# Mutating a minibinder against a Pinibacter colicin immunity protein

The site on this colicin immunity protein from Pinibacter mixes aromatic rings with many acidic side chains. A binder has to cover the rings without stranding the neighboring carboxylates, which are costly to remove from water unless they receive a polar partner.

Target sequence, possibly one domain of the full protein: MLEYFGLIEKRMIINKLKKLLNNALISSREERILIIKEFQHAVWEDDSIEDENINDILTDAAYIFDFYEPNEEWRKEDPSYYGDERLIKEITQALQKLE

Starting design, an 88-residue minibinder: DDVEELIEIFRALLASRSDPDDFRNTYKLLRRIEWYVGVNGDDDDVREAAELLLEFADKVKDDEDSQALRFMARRLLRELEEDEEEEQ

The two are predicted to dock like this:
């Protein structure tokens, strides 16, 4: 009984995270920034995903999203920062991997 | 209180590690602490957490991982600067 409810909760979190990524693609730049922060927070707080492949895809995405810098002047401070074009690419790639 | 306890865990982590085998799991833990301190900590807590992250970044050999930690510390310090500007 408890194991079954745990499986439902794991599927709900994965679906929530996929919805956040999809919403980020269709939202304004300002909304996307907030949605990506919400995605990252949910990924960093989650310990329930046991599927190693899905977990790796999600944590890799959350990790690489930390290199996104929307402020152009701050982006110039380090070549590791990237802008909006790559963020969209990374979101799209994460979604493709989760299909 | 919870913030001070997390900062002590942070300091203990630095003392016991210089090059973690599974950096992504270490990064996840550090990101949780950074978020909690940024939301719940006072300016001294935020500054201490940022300084600890920079100290740890100096010990990590992988350049990308070290830079990720520096970005985490920079994020905390930028929030501190924004708070100081609003007070003026």
């Amino acid at each position: 009984m408890l194991e079954y409810f745990g499986l439902i909760e794991k599927r709900m979190i994965i679906n929530k995270l996929k919805k956040l990524l999809n919403n980020a693609l269709i939202s304004s730049r300002e909304e996307r920034i907030l949605i990506i922060k919400e995605f990252q927070h949910a990924v960093w707080e989650d310990d329930s995903i046991e599927d190693e492949n899905i977990n790796d895809i999600l944590t890799d995405a959350a990790y690489i999203f930390d290199f996104y810098e929307p402020n152009e002047e701050w982006r110039k401070e380090d070549p590791s920062y990237y802008g909006d074009e790559r963020l969209i690419k990374e979101i799209t790639q994460a979604l493709q991997k989760l299909e | 209180d919870d913030v001070e306890e997390l900062i002590e865990i942070f300091r203990a982590l630095l003392a016991s590690r210089s090059d973690p085998d599974d950096f992504r799991n270490t990064y996840k833990l550090l990101r949780r602490i950074e978020w909690y301190v940024g939301v719940n900590g006072d300016d001294d807590d935020v500054r201490e957490a940022a300084e600890l992250l920079l100290e740890f970044a100096d010990k990590v050999k992988d350049d990308e991982d070290s830079q990720a930690l520096r970005f985490m510390a920079r994020r905390l310090l930028r929030e501190l600067e924004e708070d100081e500007e609003e007070e003026q």

Nothing here is measured in the lab: every structure is computed, and every effect is judged from the predicted interface.

The binder meets the target with helices 2 and 4. Helix 2 faces the target's Trp44, Tyr63 and nearby acids, while helix 4 runs from the target's Tyr63 and Phe67 toward its Trp74 and Tyr81. All mutations are in the binder. Each mutant is built on and compared with the template, meaning the best design up to that point.

1. R31I gives a large predicted loss. In helix 2 of the template, Arg31 lies against the target's Trp44 and forms a salt bridge with its Asp66. The mutant cannot be placed reliably on the target, so its contacts are unknown. Isoleucine is shorter and uncharged, and probably cannot serve both the ring and the acid as arginine does.

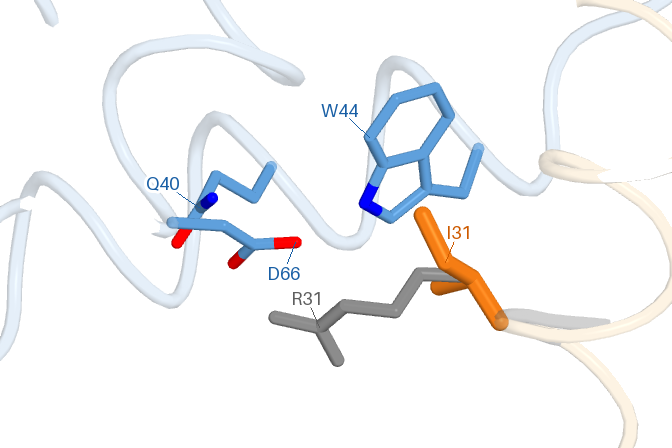
R31I overlaid on the template's pose near the target's Gln40, Trp44 and Asp66, with the old side chain gray, the new one orange and target residues blue. Only one of the repeated predictions is pictured each time, with dashes for its possible hydrogen bonds; the discussion ignores those that don't recur across predictions.

2. F23L, R24Y and R78P together come out far behind in the prediction. In the template, Phe23 and Arg24 of helix 2 touch the target's Tyr63, and Arg24 pairs with its Asp60. Arg78, in helix 4, reaches the target's Glu69 and Trp74. No dependable binding mode emerges for the mutant. Lost positive charge and a helix-disrupting proline are both plausible causes, but their effects cannot be separated.

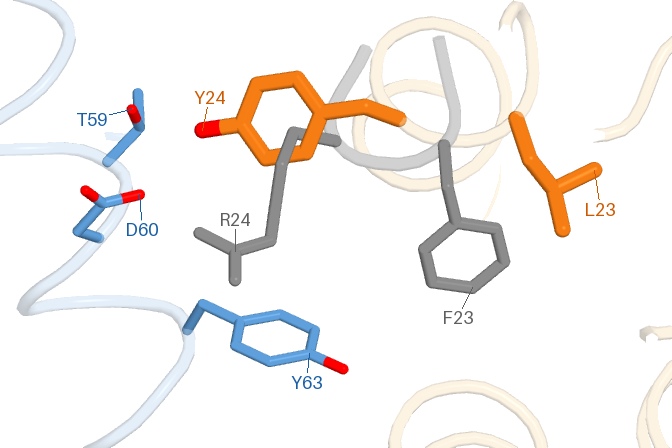
R24Y and F23L overlaid on the template's pose, with the target's Thr59, Asp60 and Tyr63.

3. With K28Y, R32N and D65V, predicted affinity decreases sharply. The template's Lys28 and Arg32, a turn apart in helix 2, rest against the target's Trp44, hydrogen-bond to nearby target backbone and pair with its Asp47. Asp65, in helix 4, hydrogen-bonds to the target's Tyr63. The mutant's placement is too uncertain to interpret. Removing the positive charges beside this acidic loop may matter, though no single mutation can be blamed.

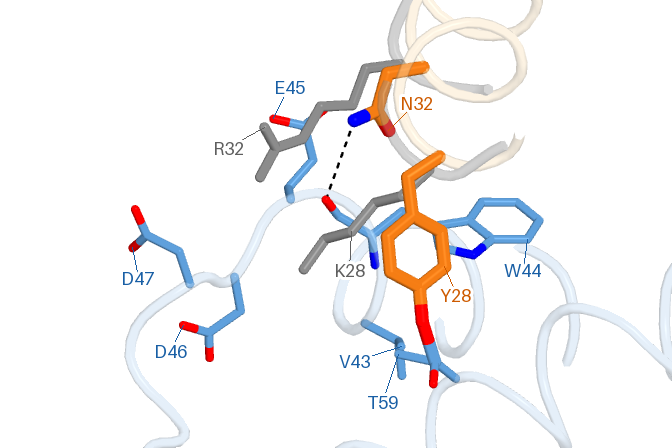
K28Y and R32N with the target's Trp44, Glu45, Asp46 and Asp47.

4. The mutant carrying R31F, F71N and R78Q is expected to be a much weaker binder. Besides the two arginines, it gives up Phe71 of helix 4, which contacts the target's Phe67, Asp78, Ser80 and Tyr81. The prediction settles on no clear arrangement. The loss could reflect missing salt bridges, a small polar residue beside aromatic rings, or both.

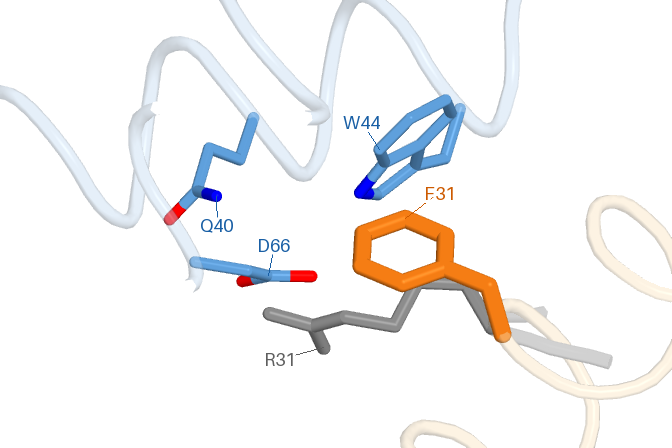
R31F overlaid on the template's pose, with the target's Gln40, Trp44 and Asp66.

5. R31E comes out far behind in the prediction. The template's contacts with the target's Trp44 and Asp66 cannot be traced in the mutant, whose position is unresolved. Glutamate would put a negative charge where Asp66 had a positive partner, so repulsion probably adds to the cost of losing the salt bridge.

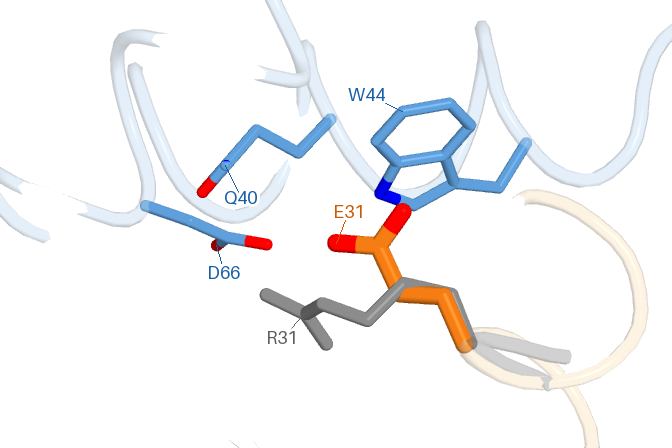
R31E overlaid on the template's pose, with the target's Gln40, Trp44 and Asp66.

6. R78Y leaves predicted affinity about unchanged. Arg78 pairs with the target's Glu69 and leans on its Trp74, whereas the tyrosine makes no lasting contact. These interactions apparently contribute little, perhaps because a salt bridge at the edge of the site competes with water. The starting design remains the template.

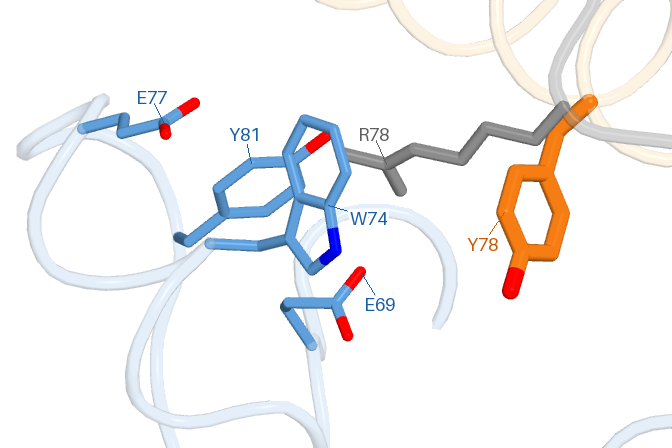
R78Y with the target's Glu69, Trp74, Glu77 and Tyr81.

7. Y36R gives a predicted gain. Tyr36, in helix 2, has no consistent partner on the target, while arginine forms a salt bridge with the target's Glu45. The likely benefit is that a long, positive side chain brings an idle position within reach of an acid. This mutant becomes the template.

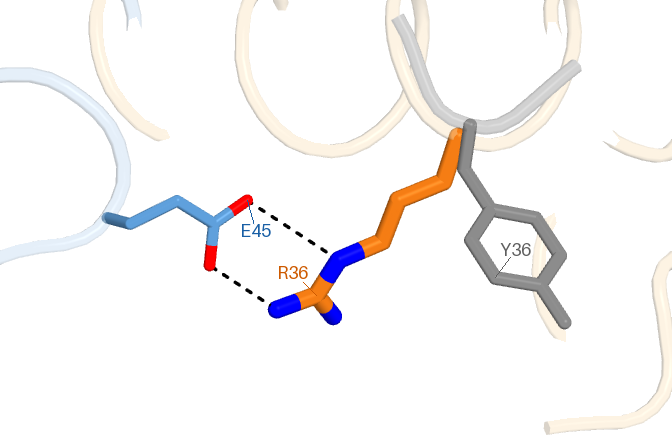
Y36R with the target's Glu45.

8. W35D comes out level in the prediction. In helix 2, Trp35 rests against the target's His41, and aspartate hydrogen-bonds to it instead. The binder also settles differently: its Met72 and Arg75 gain contacts with the target's Asp66 and Glu69, while its Glu64, Gln67 and Ala68 lose those with the target's Phe67, Asp78 and Tyr63, respectively. The changes may offset one another, and the template keeps Trp35.

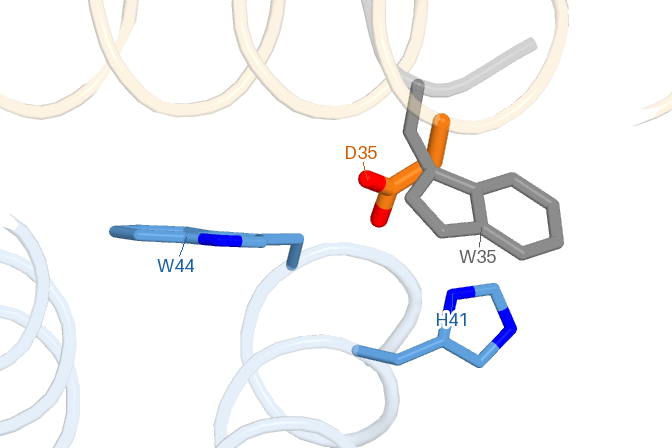
W35D with the target's His41 and Trp44.

9. With E64Q, predicted affinity increases. Glu64, in helix 4, touches only the target's Phe67. Glutamine lies against both Phe67 and Tyr63 and adds a backbone hydrogen bond with Tyr63. The binder's Asp65 also gains a backbone hydrogen bond with that tyrosine, and its Gln67 meets the target's Phe67. A neutral amide of similar size probably sits more easily against these rings on an acidic surface. The mutation is carried forward.

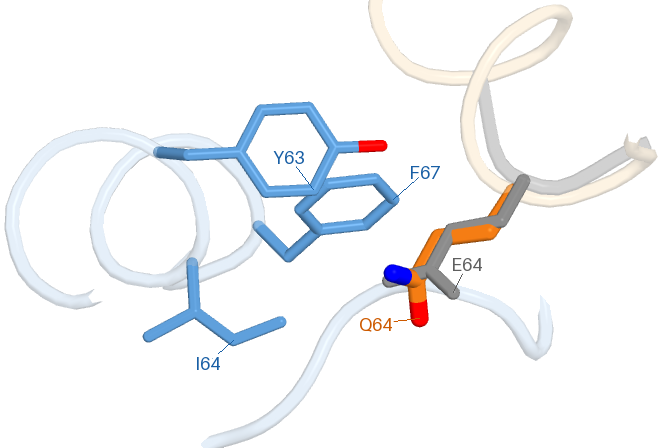
E64Q with the target's Tyr63, Ile64 and Phe67.

10. D65Q results in a predicted loss. Asp65 hydrogen-bonds to the target's Tyr63, which the longer glutamine only grazes. The binder's Gln64 also loses its hold on Tyr63, and its Arg32 no longer rests on the target's Trp44. The short carboxylate seems to have the geometry to secure this tyrosine, so removing a negative charge does not always help, even against an acidic target.

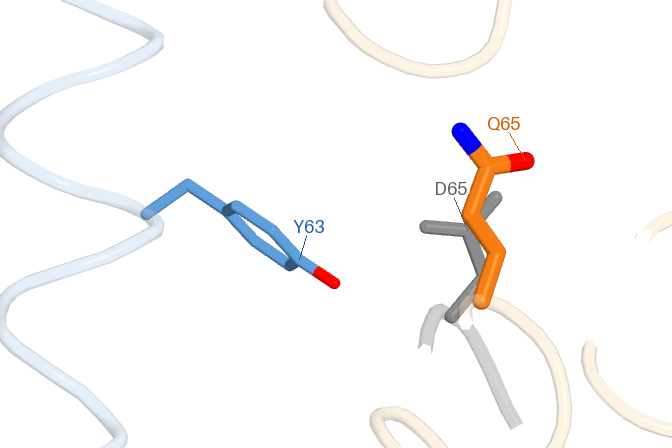
D65Q with the target's Tyr63.

11. D21Y makes no appreciable difference to predicted affinity. Position 21 is in a binder loop, and neither aspartate nor tyrosine keeps in contact with the target. The added ring seems to have nothing to cover, and it is not retained.

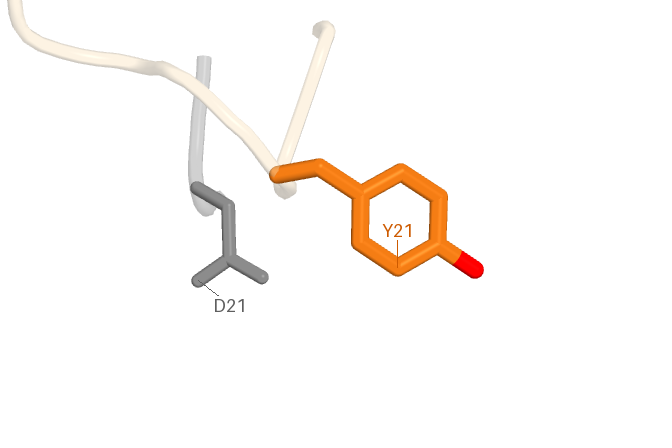
D21Y, with no target residue close enough to be drawn.

12. N25K, V46M and F71I together come out ahead in the prediction. Binder positions 25 (helix 2) and 46 (helix 3) have no regular target contact before or after. Ile71 keeps the phenylalanine's contacts with the target's Phe67 and Tyr81 but drops those with its Asp78 and Ser80. A smaller hydrophobe may fit better, Lys25 may improve long-range attraction, or Met46 may alter the binder's own packing. Credit cannot be assigned, and all three enter the template.

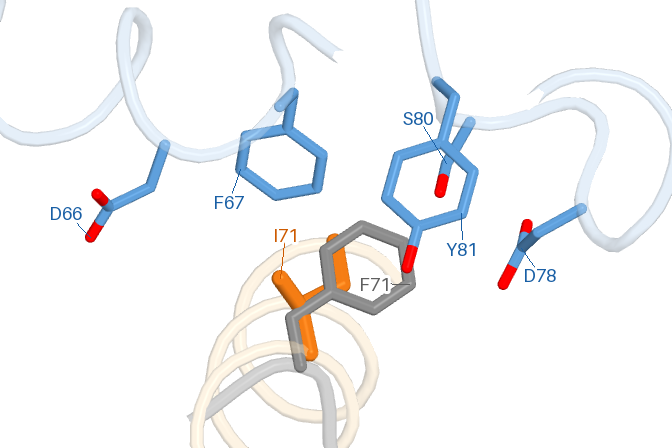
F71I with the target's Phe67, Asp78, Ser80 and Tyr81.

13. K28I, R31K and Q64K produce a large predicted loss. Ile28 still touches the target's Trp44 but lacks the lysine's bonds to the target's Asp47 and Asp46 backbone. Lys31 preserves the arginine's contacts with the target's Trp44 and Asp66, while Lys64 leaves the target's Tyr63 and Phe67 altogether. The binder's Tyr27 also parts from Trp44, and new hydrogen bonds from its Arg24 and Arg32 evidently do not compensate. Positions 28 and 64 show the clearer damage, but this does not establish that lysine is adequate at 31.

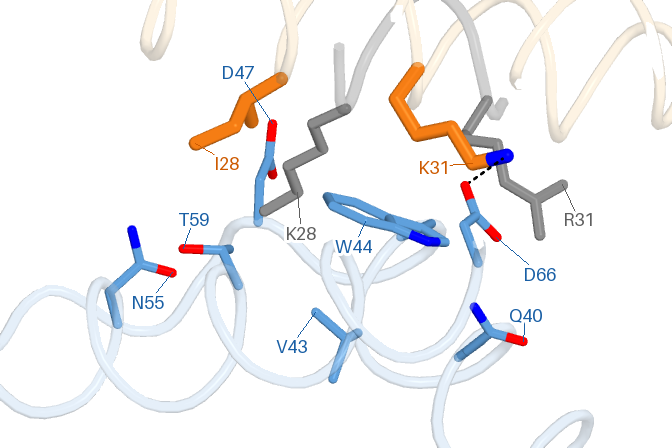
K28I and R31K with the target's Trp44, Asp47 and Asp66.

14. The S18G mutant is expected to bind about as well as the template. Neither residue at this loop position engages the target, and any added flexibility has no evident effect. Ser18 stays.

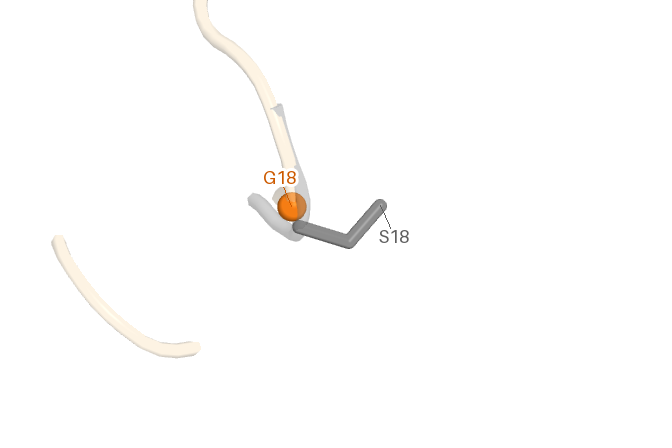
S18G, with no target residue near enough to be shown.

15. With R31L, predicted affinity decreases steeply. Leucine keeps the contact with the target's Trp44 but cannot form the salt bridge with its Asp66. The binder's Arg32 also stops lying against the target's Trp44 and Glu45, and its Arg24 leaves the target's Thr59. Together with the isoleucine and glutamate mutants, this suggests that covering the ring is not enough and that position 31 also needs to pair with Asp66.

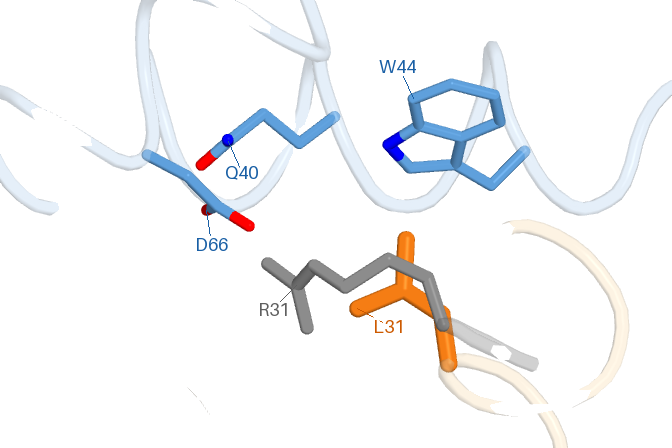
R31L with the target's Gln40, Trp44 and Asp66.

16. R36H, R74E and R75I together are expected to make a weaker binder. His36 offers the target's Glu45 a hydrogen bond in place of a salt bridge. In helix 4, Glu74 loses the arginine's links to the target's Asp78 and Tyr81, and Ile75 loses the salt bridge to its Asp66. The binder's Lys28 also separates from the target's Asp47. The drop in positive charge is a reasonable explanation, although each mutation's share is unknown.

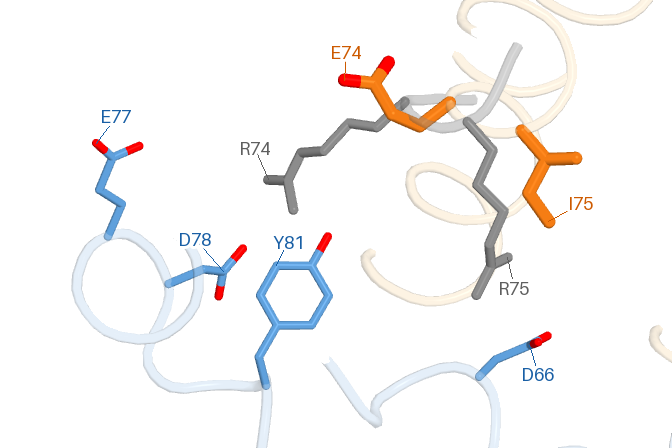
R74E and R75I with the target's Asp66, Glu77, Asp78 and Tyr81.

17. F23W, Y27R and Q64H come out far behind in the prediction. Trp23 makes fuller contact with the target's Tyr63 than phenylalanine does. Tyr27, in helix 2, spans the target's Trp44 and Tyr63 and hydrogen-bonds to its Asp66; arginine keeps Tyr63 but trades the others for the target's Thr59 and a salt bridge with its Asp60. His64 retains the target's Phe67 and loses Tyr63. The new contacts may be a poor exchange for the old ones, but none of the mutations is tested alone.

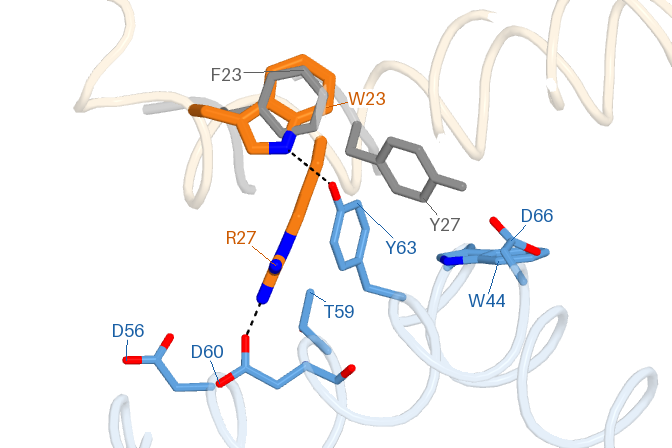
Y27R and F23W with the target's Trp44, Thr59, Asp60, Tyr63 and Asp66.

18. D21Y, now made on the updated template, comes out even in the prediction. As in mutant 11, neither side chain at this loop position finds a stable partner on the target, and the template keeps Asp21.

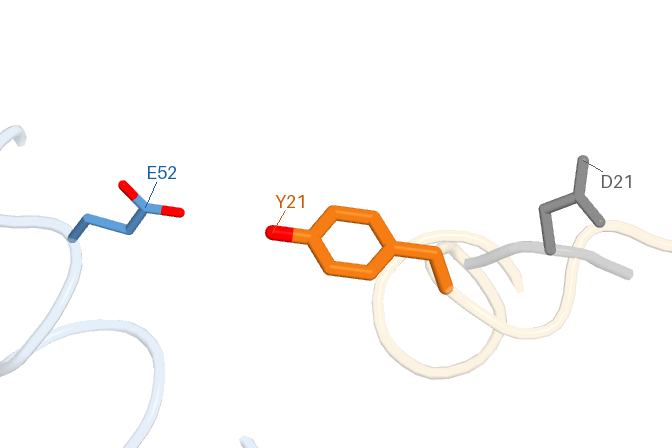
D21Y with the target's Glu52, the template being overlaid on the mutant's pose.

19. M72V gives a predicted gain. Met72, in helix 4, has no persistent target contact, and valine only brushes the target's Asp66, so direct contact explains little. The binder's Arg75 exchanges its salt bridge with Asp66 for one with the target's Glu69 and a hydrogen bond to the target's Tyr68 backbone. The binder's Gln64 gains a hydrogen bond to the target's Tyr63, while its Lys28 loses the salt bridge with the target's Asp47. The shorter side chain may let helix 4 seat more favorably. The mutation is kept.

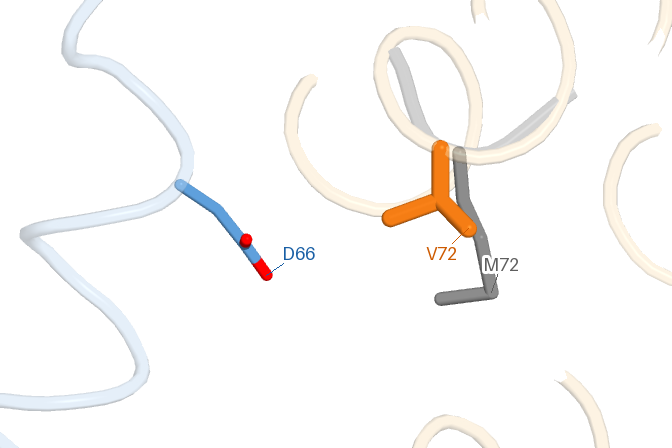
M72V with the target's Asp66.

Mutant 19 is the best design overall, carrying N25K, Y36R, V46M, E64Q, F71I and M72V. It is expected to be a much stronger binder than the starting design, and its interface is predicted with confidence.

Final sequence: DDVEELIEIFRALLASRSDPDDFRKTYKLLRRIEWRVGVNGDDDDMREAAELLLEFADKVKDDQDSQALRIVARRLLRELEEDEEEEQ

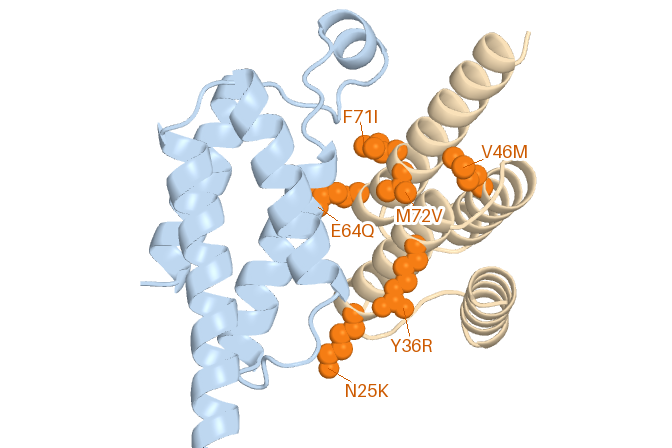
The final complex, with the target pale blue, the binder pale orange and the side chains that differ from the start as orange spheres.

For this target, the predictions favor side chains that cover the aromatic rings while satisfying adjacent polar groups. In helix 2, the clearest case is Arg31, serving the target's Trp44 and Asp66. They also favor Arg36 opposite the target's Glu45. The binder's aromatic Tyr27 and basic Arg24, Lys28 and Arg32 complete this face, although they are changed only in combinations.

In helix 4, the predictions favor neutral Gln64 against the target's Tyr63 and Phe67, short Asp65 hydrogen-bonded to Tyr63, and valine over methionine at 72. With less direct evidence, they support a hydrophobe at 71 against the target's Phe67 and Tyr81, and arginines at 74 and 75 near its acids. Binder positions 18, 21, 35 and 78 tolerate the single mutations tried.

The changes to avoid, on these predictions, are an aliphatic or acidic residue at 31, glutamine in place of Asp65, and the removal of several basic residues at once. Positive charge appears most useful where it reaches a particular acid without giving up contact with the target's rings.